The target, a lipocalin-like domain-containing protein from Streptomyces: MDDQTQYRLTLLSGGRMVMEGTWFDAAVADRKFRSWIGDYSGLKDTRIVLEEQAGPAGQWLVVKTWPQETGAQ

The starting binder, a nanobody: EVQLVESGGGLVQPGRSLTLSCAASGFAVGLVTVGWYRQAPGKQRELVAAINSRGIIYADSVKGRFTISRDNAKNSIYLQMNSLRPEDTALYYCAAEIGEGGGSVKYWGQGTQVTVSS

Folding the sequences together gives this model.
């Protein structure tokens, strides 16, 4: 049964989706999240969103974002 | 740096044709999966056509009417759209899926608007 959790990383600039990566390994996705901050923070109004999908039919749930959301004091 | 720039959209009457173009840089279009997606207002972005070294696929709704192609020398991807219908109205995006680090990354263009209206 191929029920691996998927992780999705989305890069937005100025509100437009620029790129979207997917992996099945949480550690790899986290490393990419950090590397995209370093590589792309210079674009206009950069936002990076890491999401997790529980199973192939599951909804995508936000794990973390950059810049960090208000209220994460 | 990967970039994709779409052009060729416009307002056309039903039954007419348009050709969309996508100029790519930062990768070779012949080495990866490239394709066209569209997004109508209030709907999710959907695959229209994709091409790679193994073949071509089309969404059922466009089979027989649309043709994807690529020109490796110009590093460009094309979508020939014939027999256009009002339901083809959408923002059309060029996309490339490039393998990276145990996964893949899909890169998107800014989109070109196609409006089919009488």
């Amino acid at each position: 049964m191929d029920d691996q959790t998927q992780y999705r990383l989305t890069l937005l600039s100025g509100g437009r989706m620029v790129m979207e990566g997917t992996w099945f390994d949480a550690a790899v996705a986290d490393r990419k999240f950090r590397s995209w901050i370093g590589d792309y923070s210079g674009l206009k109004d950069t936002r990076i969103v890491l999401e997790e999908q529980a199973g192939p039919a599951g909804q995508w749930l936000v794990v973390k974002t950059w810049p960090q959301e208000t209220g994460a004091q | 740096e990967v970039q994709l720039v779409e052009s060729g959209g416009g307002l056309v009457q039903p039954g007419r044709s348009l050709t969309l173009s996508c100029a790519a840089s930062g990768f070779a279009v012949g080495l990866v999966t490239v394709g066209w997606y569209r997004q109508a207002p209030g709907k999710q972005r959907e695959l229209v056509a994709a091409i790679n070294s193994r073949g071509i696929i089309y969404a059922d709704s466009v089979k027989g009417r649309f043709t994807i192609s690529r020109d490796n020398a110009k590093n460009s991807i094309y979508l020939q759209m014939n027999s256009l219908r009002p339901e083809d109205t959408a923002l059309y995006y060029c996309a490339a899926e490039i393998g990276e680090g145990g996964g893949s990354v899909k890169y998107w263009g800014q989109g070109t608007q196609v409006t089919v209206s009488s």

The site comprises target strand residues R16 to W23 and helix residues V28, K32 and W36. The binder's CDR3 loop and the framework after it run along that strand, joined to it by backbone hydrogen bonds. Numbering is sequential along each chain; below, residues from 97 upward are the binder's and lower numbers are the target's.

All structures and outcomes here are computational predictions, not measurements, and only experiments could confirm them. Each variant is made from and compared with the best design so far, called the parent sequence.

## Variant 1

Q: Binder G103 grazes target T22 and W23, S104 pairs its backbone with T22, and V105 nestles against M19, G21, W23 and W36. What do G103M, S104L and V105Y do?

A: The variant ranks worse, and no reliable binding pose emerges. Tyrosine may crowd valine's space, though any of the three replacements could be responsible.

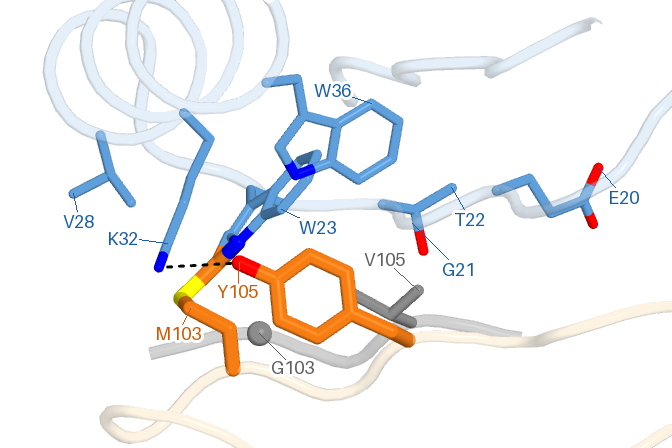
V105Y and G103M near target G21, W23 and W36, with old side chains gray, new ones orange and target residues blue. Only one of the repeated predictions is pictured each time, with dashes for its possible hydrogen bonds; only those that persist from model to model count as bonds in the text.

## Variant 2

Q: G103P stiffens the loop beside target T22, while V105Q makes the side chain facing M19 and W36 polar. How does the pair fare?

A: It comes out behind in the prediction, with its placement uncertain. Proline may distort the loop, or glutamine may suit the hydrophobic patch poorly.

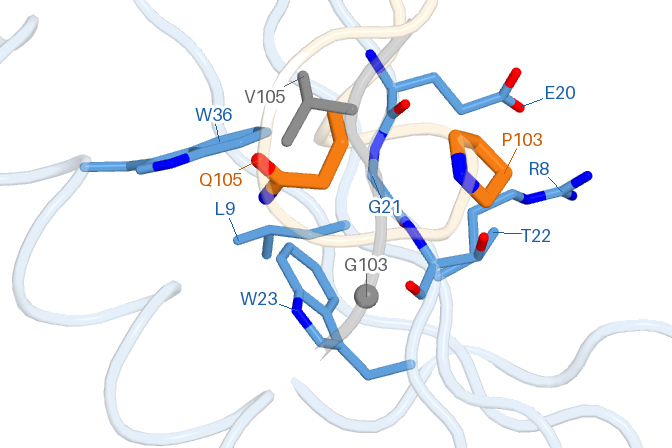
V105Q and G103P overlaid on the parent's pose, near target T22, W23 and W36.

## Variant 3

Q: Binder E100 forms a salt bridge with target K32 and a backbone hydrogen bond to W23. What if E100D shortens it while V105N puts an amide where valine meets W36?

A: The result is a predicted loss, with no dependable pose. Asparagine is near valine in size, so its polarity is a plausible cause, although the effect of E100D cannot be separated.

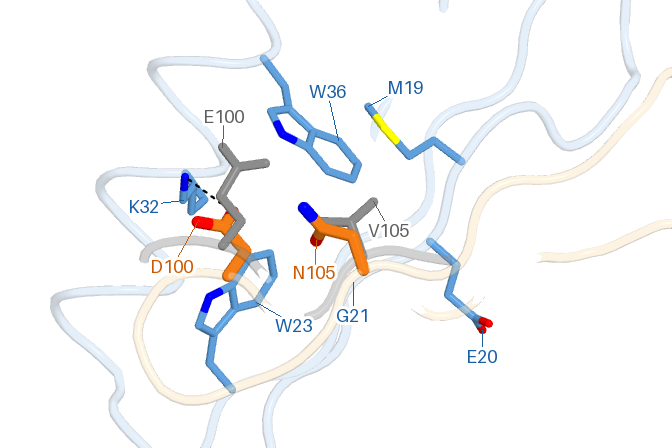
V105N and E100D near target M19, W23, K32 and W36.

## Variant 4

Q: Binder S104 holds target T22 through its backbone, and Y107 rests on M19. What follows from S104Y and Y107K?

A: The ranking is about level, and the parent sequence stays. Y104 keeps the backbone bond and adds packing against T22, while K107 still lies on M19, but V105 loses contact with W36. These changes may offset each other.

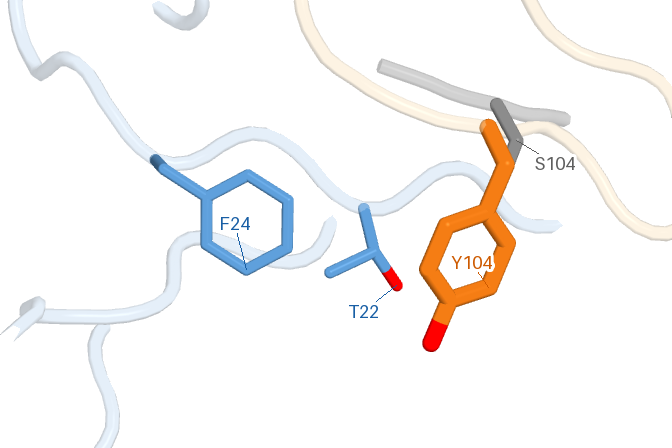
S104Y beside target T22 and F24.

## Variant 5

Q: G103I adds a branched side chain where glycine skims target T22, and V105F puts a ring where valine meets W23 and W36. What is the effect?

A: The variant is expected to be a weaker binder, and its position on the target is unresolved. Hydrophobicity alone seems insufficient, perhaps because one or both positions lack room.

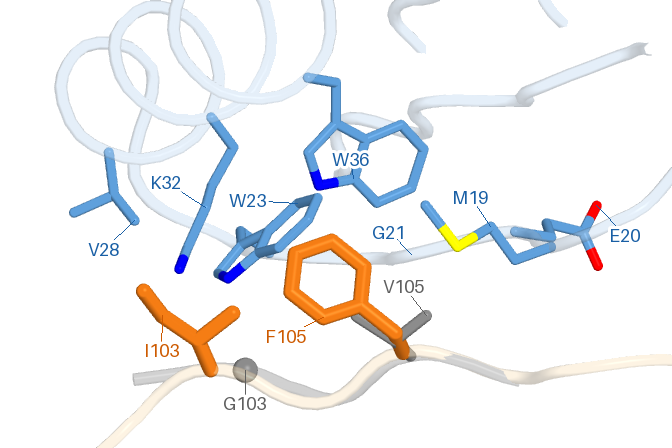
V105F and G103I overlaid on the parent's pose, near target M19, W23 and W36.

## Variant 6

Q: E100R reverses the charge paired with target K32, G103F adds bulk near T22, and V105E brings an acid to valine's place by W36. How does this compare?

A: It is inferior by the score and has no trustworthy pose. Repulsion from K32, a buried charge and a crowded loop are all possible explanations.

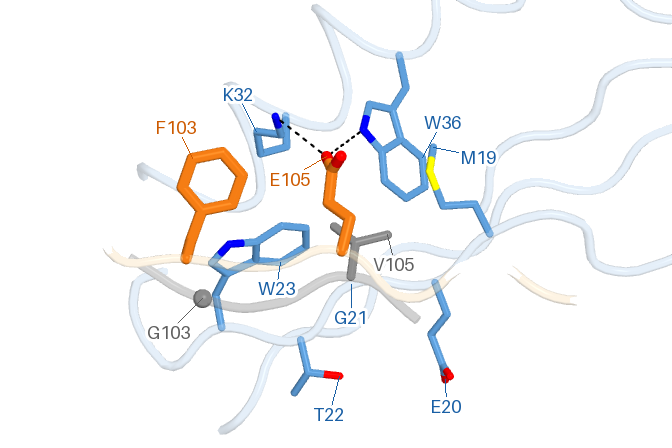
V105E and G103F near target T22, W23, K32 and W36.

## Variant 7

Q: Binder E97 has no lasting target contact, V105 sits against M19 and both tryptophans, and K106 pairs its backbone with E20. What do E97L, V105L and K106R bring?

A: They bring a predicted loss and leave the binding geometry uncertain. Even leucine may fit poorly in place of the compact, beta-branched valine, though the other replacements could contribute.

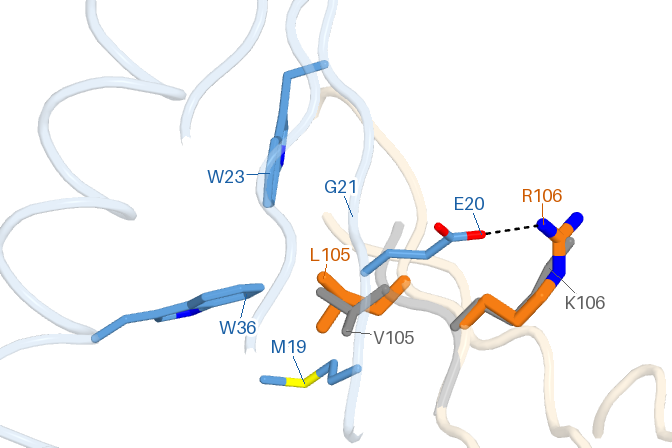
V105L and K106R near target M19, E20, W23 and W36.

## Variant 8

Q: Binder G99 makes no consistent target contact, while the backbone of G101 hydrogen-bonds to W23. What happens with G99P and G101V?

A: The variant ranks better and becomes the parent sequence. P99 still has no steady partner, V101 only brushes W23, and both 100 and 101 lose their backbone bonds to W23. The contacts do not explain the gain; replacing two flexible glycines may help preorganize the loop.

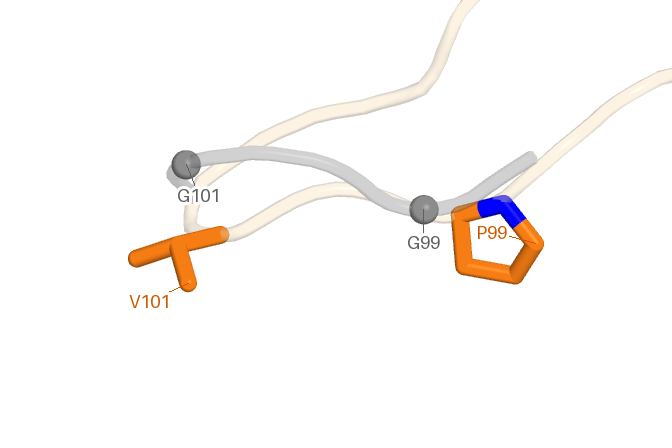
G101V and G99P, with no target residue near enough to draw.

## Variant 9

Q: Binder V101 now lies lightly against target W23, and K106 bonds to the backbone of E20. How do V101M and K106F perform?

A: They come out behind in the prediction. M101 remains peripheral and F106 keeps the backbone bond, so the contacts offer no clear cause. One possibility is that lysine's positive charge is useful near the acidic E20.

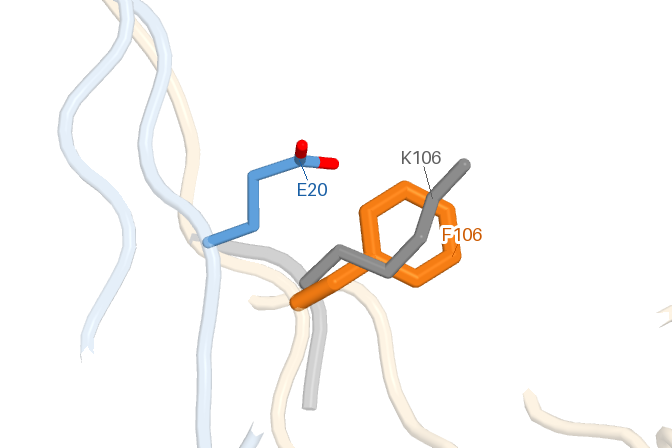
K106F beside target E20.

## Variant 10

Q: G103Y, S104L and K106L alter the glycine beside target W23 and the backbone partners of T22 and E20. Where does this variant land?

A: It ranks far worse and cannot be placed with confidence. V105 is intact, so valine alone cannot secure the pose. Losing G103 is a suspect, but the two leucines may share the blame.

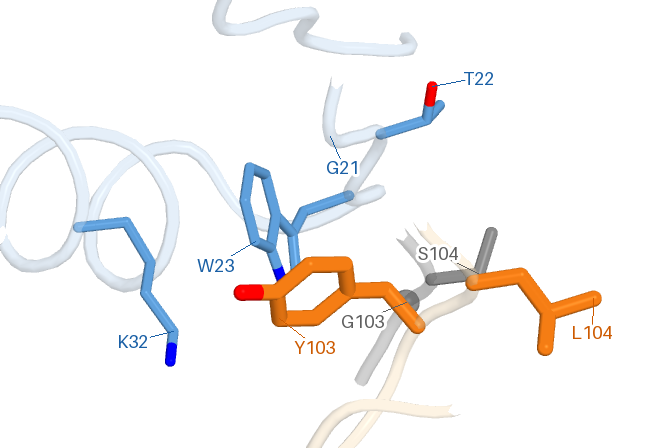
G103Y and S104L overlaid on the parent's pose, near target G21, T22 and W23.

## Variant 11

Q: Binder E100 pairs with the charge of target K32, and K106 with the backbone of E20. What comes of E100D with K106N?

A: A weaker binder is expected. D100 keeps the salt bridge and adds a hydrogen bond to W23, and N106 retains the backbone pairing, but V105 no longer packs against M19. That loss, or the missing lysine charge, may outweigh the new bond.

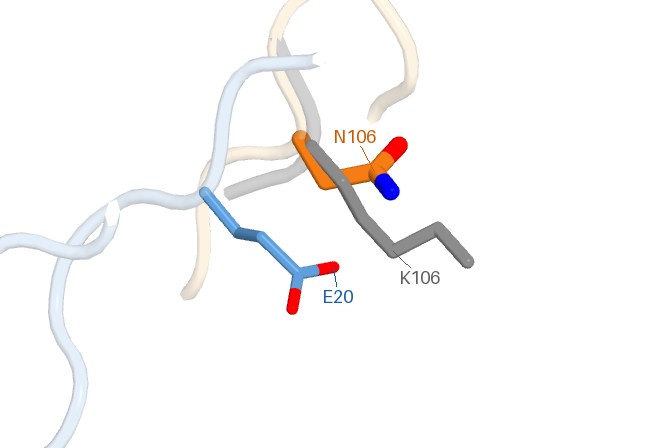
K106N beside target E20.

## Variant 12

Q: Binder V101 grazes target W23, and G102 makes glancing contact with T22, W23 and F24. What do V101P and G102D change?

A: The prediction is essentially a tie, so neither is carried forward. P101 stays marginal, while D102 hydrogen-bonds to the backbone of F24 and D25. Its charge sits near the acidic D25, however, and binder Q110 loses its packing on R16, which may cancel the benefit.

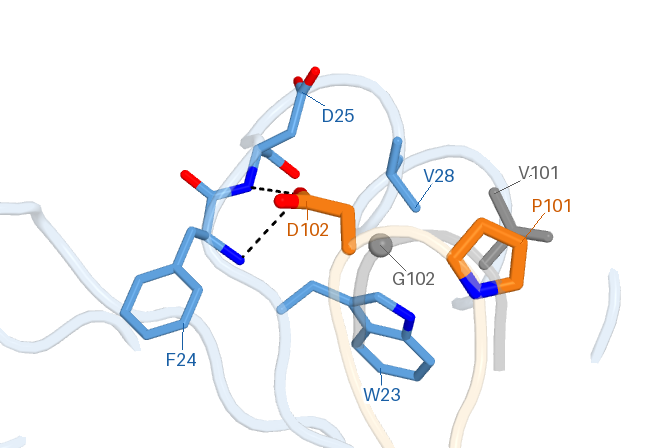
G102D and V101P near target W23, F24, D25 and V28.

## Variant 13

Q: V101Y, S104Y and K106H put rings at the light contact with target W23 and the backbone pairings with T22 and E20. What is the result?

A: By the score, the variant is inferior. Y101 gains a backbone bond to W23 and leans on V28, Y104 packs against T22, and both backbone pairings persist. These added contacts leave the decline unexplained, although removing K106 again accompanies a loss.

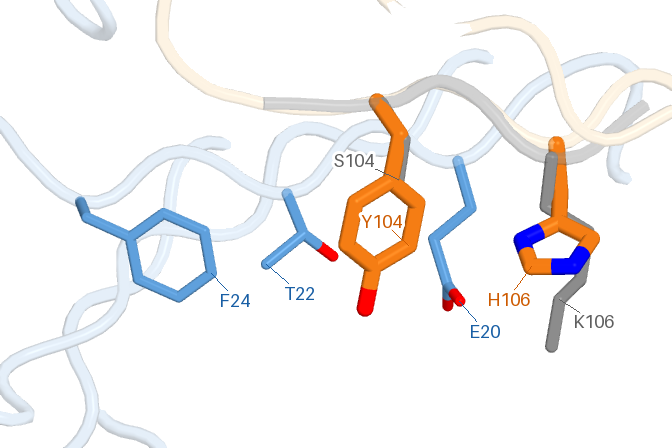
S104Y and K106H near target E20, T22 and F24.

## Variant 14

Q: Binder G102 and G103 skim target T22 and W23, while Y107 lies on M19. How does the design respond to G102L, G103V and Y107W?

A: It suffers a large predicted loss, with no well-defined pose. The loop may need backbone angles that glycine adopts most easily, although the larger ring at 107 could also interfere.

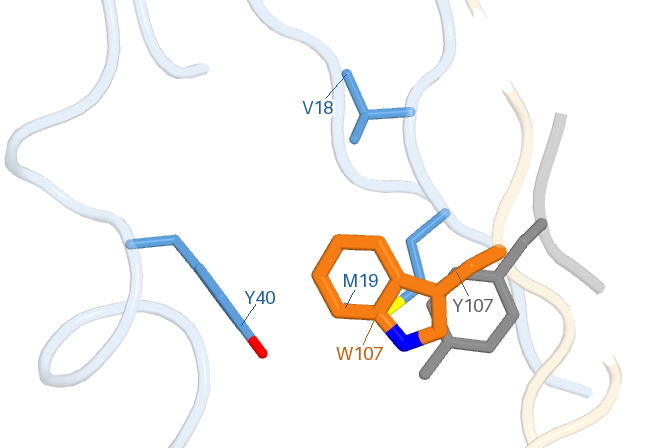
Y107W near target V18, M19 and Y40.

## Variant 15

Q: E100Q neutralizes the salt-bridge partner of target K32, and G103Q adds a polar side chain where glycine brushes T22 and W23. How do they rank?

A: The variant comes out far behind in the prediction, and its bound arrangement is unclear. Losing the charge pair may matter, and the result also fits a need for glycine at 103.

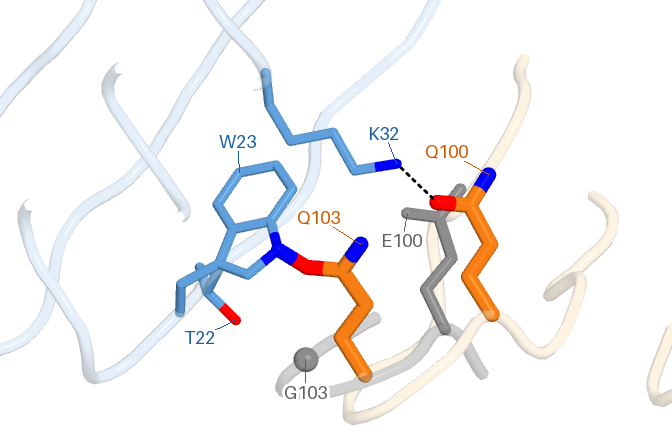
G103Q and E100Q near target T22, W23 and K32.

## Variant 16

Q: Binder E100 bridges to target K32, V101 just reaches W23, and S104 pairs with the backbone of T22. What do E100D, V101A and S104H do together?

A: The variant ranks far better and becomes the parent sequence. D100 holds the salt bridge and regains a backbone bond to W23, A101 lightly touches W23, V28 and K32, and H104 keeps the T22 pairing. Shorter side chains at 100 and 101 may let the loop settle more comfortably. No replacement earns the credit alone, and E100D also appears in two losing variants.

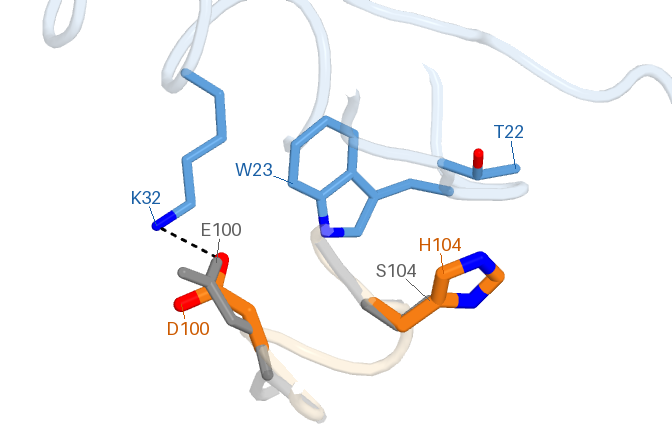
S104H and E100D near target T22, W23 and K32.

## What the predictions favor

The best design overall is variant 16: EVQLVESGGGLVQPGRSLTLSCAASGFAVGLVTVGWYRQAPGKQRELVAAINSRGIIYADSVKGRFTISRDNAKNSIYLQMNSLRPEDTALYYCAAEIPDAGGHVKYWGQGTQVTVSS

It carries G99P, E100D, G101A and S104H relative to the start and ranks far better than that design. Its modelled interface is moderately confident.

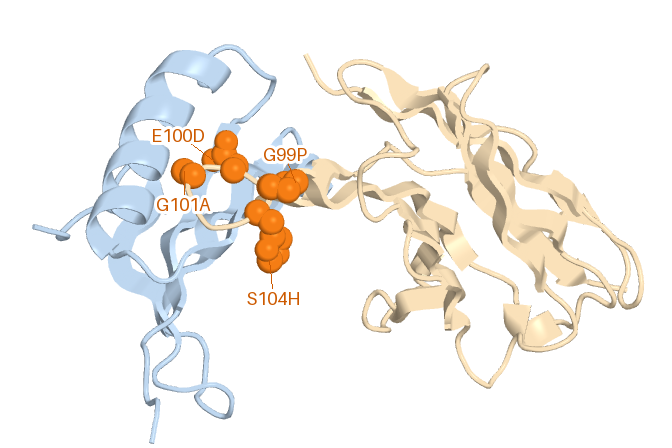
The whole final complex, with the target pale blue, the binder pale orange and side chains that differ from the start as orange spheres.

The predictions favor a binder that follows the target strand, with H104, K106 and W108 pairing backbone to backbone with T22, E20 and V18. Binder Y107 covers M19, W108 packs against M17 and V18, and G109 and Q110 engage R16.

Among side chains, they favor a compact hydrophobic valine at 105 against M19, G21, W23 and W36, an acid at 100 facing K32, glycine at 103 and lysine at 106. Proline at 99 with alanine at 101 suits the best loop, while position 104 can keep its backbone bond as serine, tyrosine or histidine.

Because replacements always come in groups, these preferences are inferences. Still, every variant that replaces G103, V105 or K106 falls behind, so the predictions argue against adding a side chain at 103, placing a larger or polar one at 105, or giving up the lysine at 106.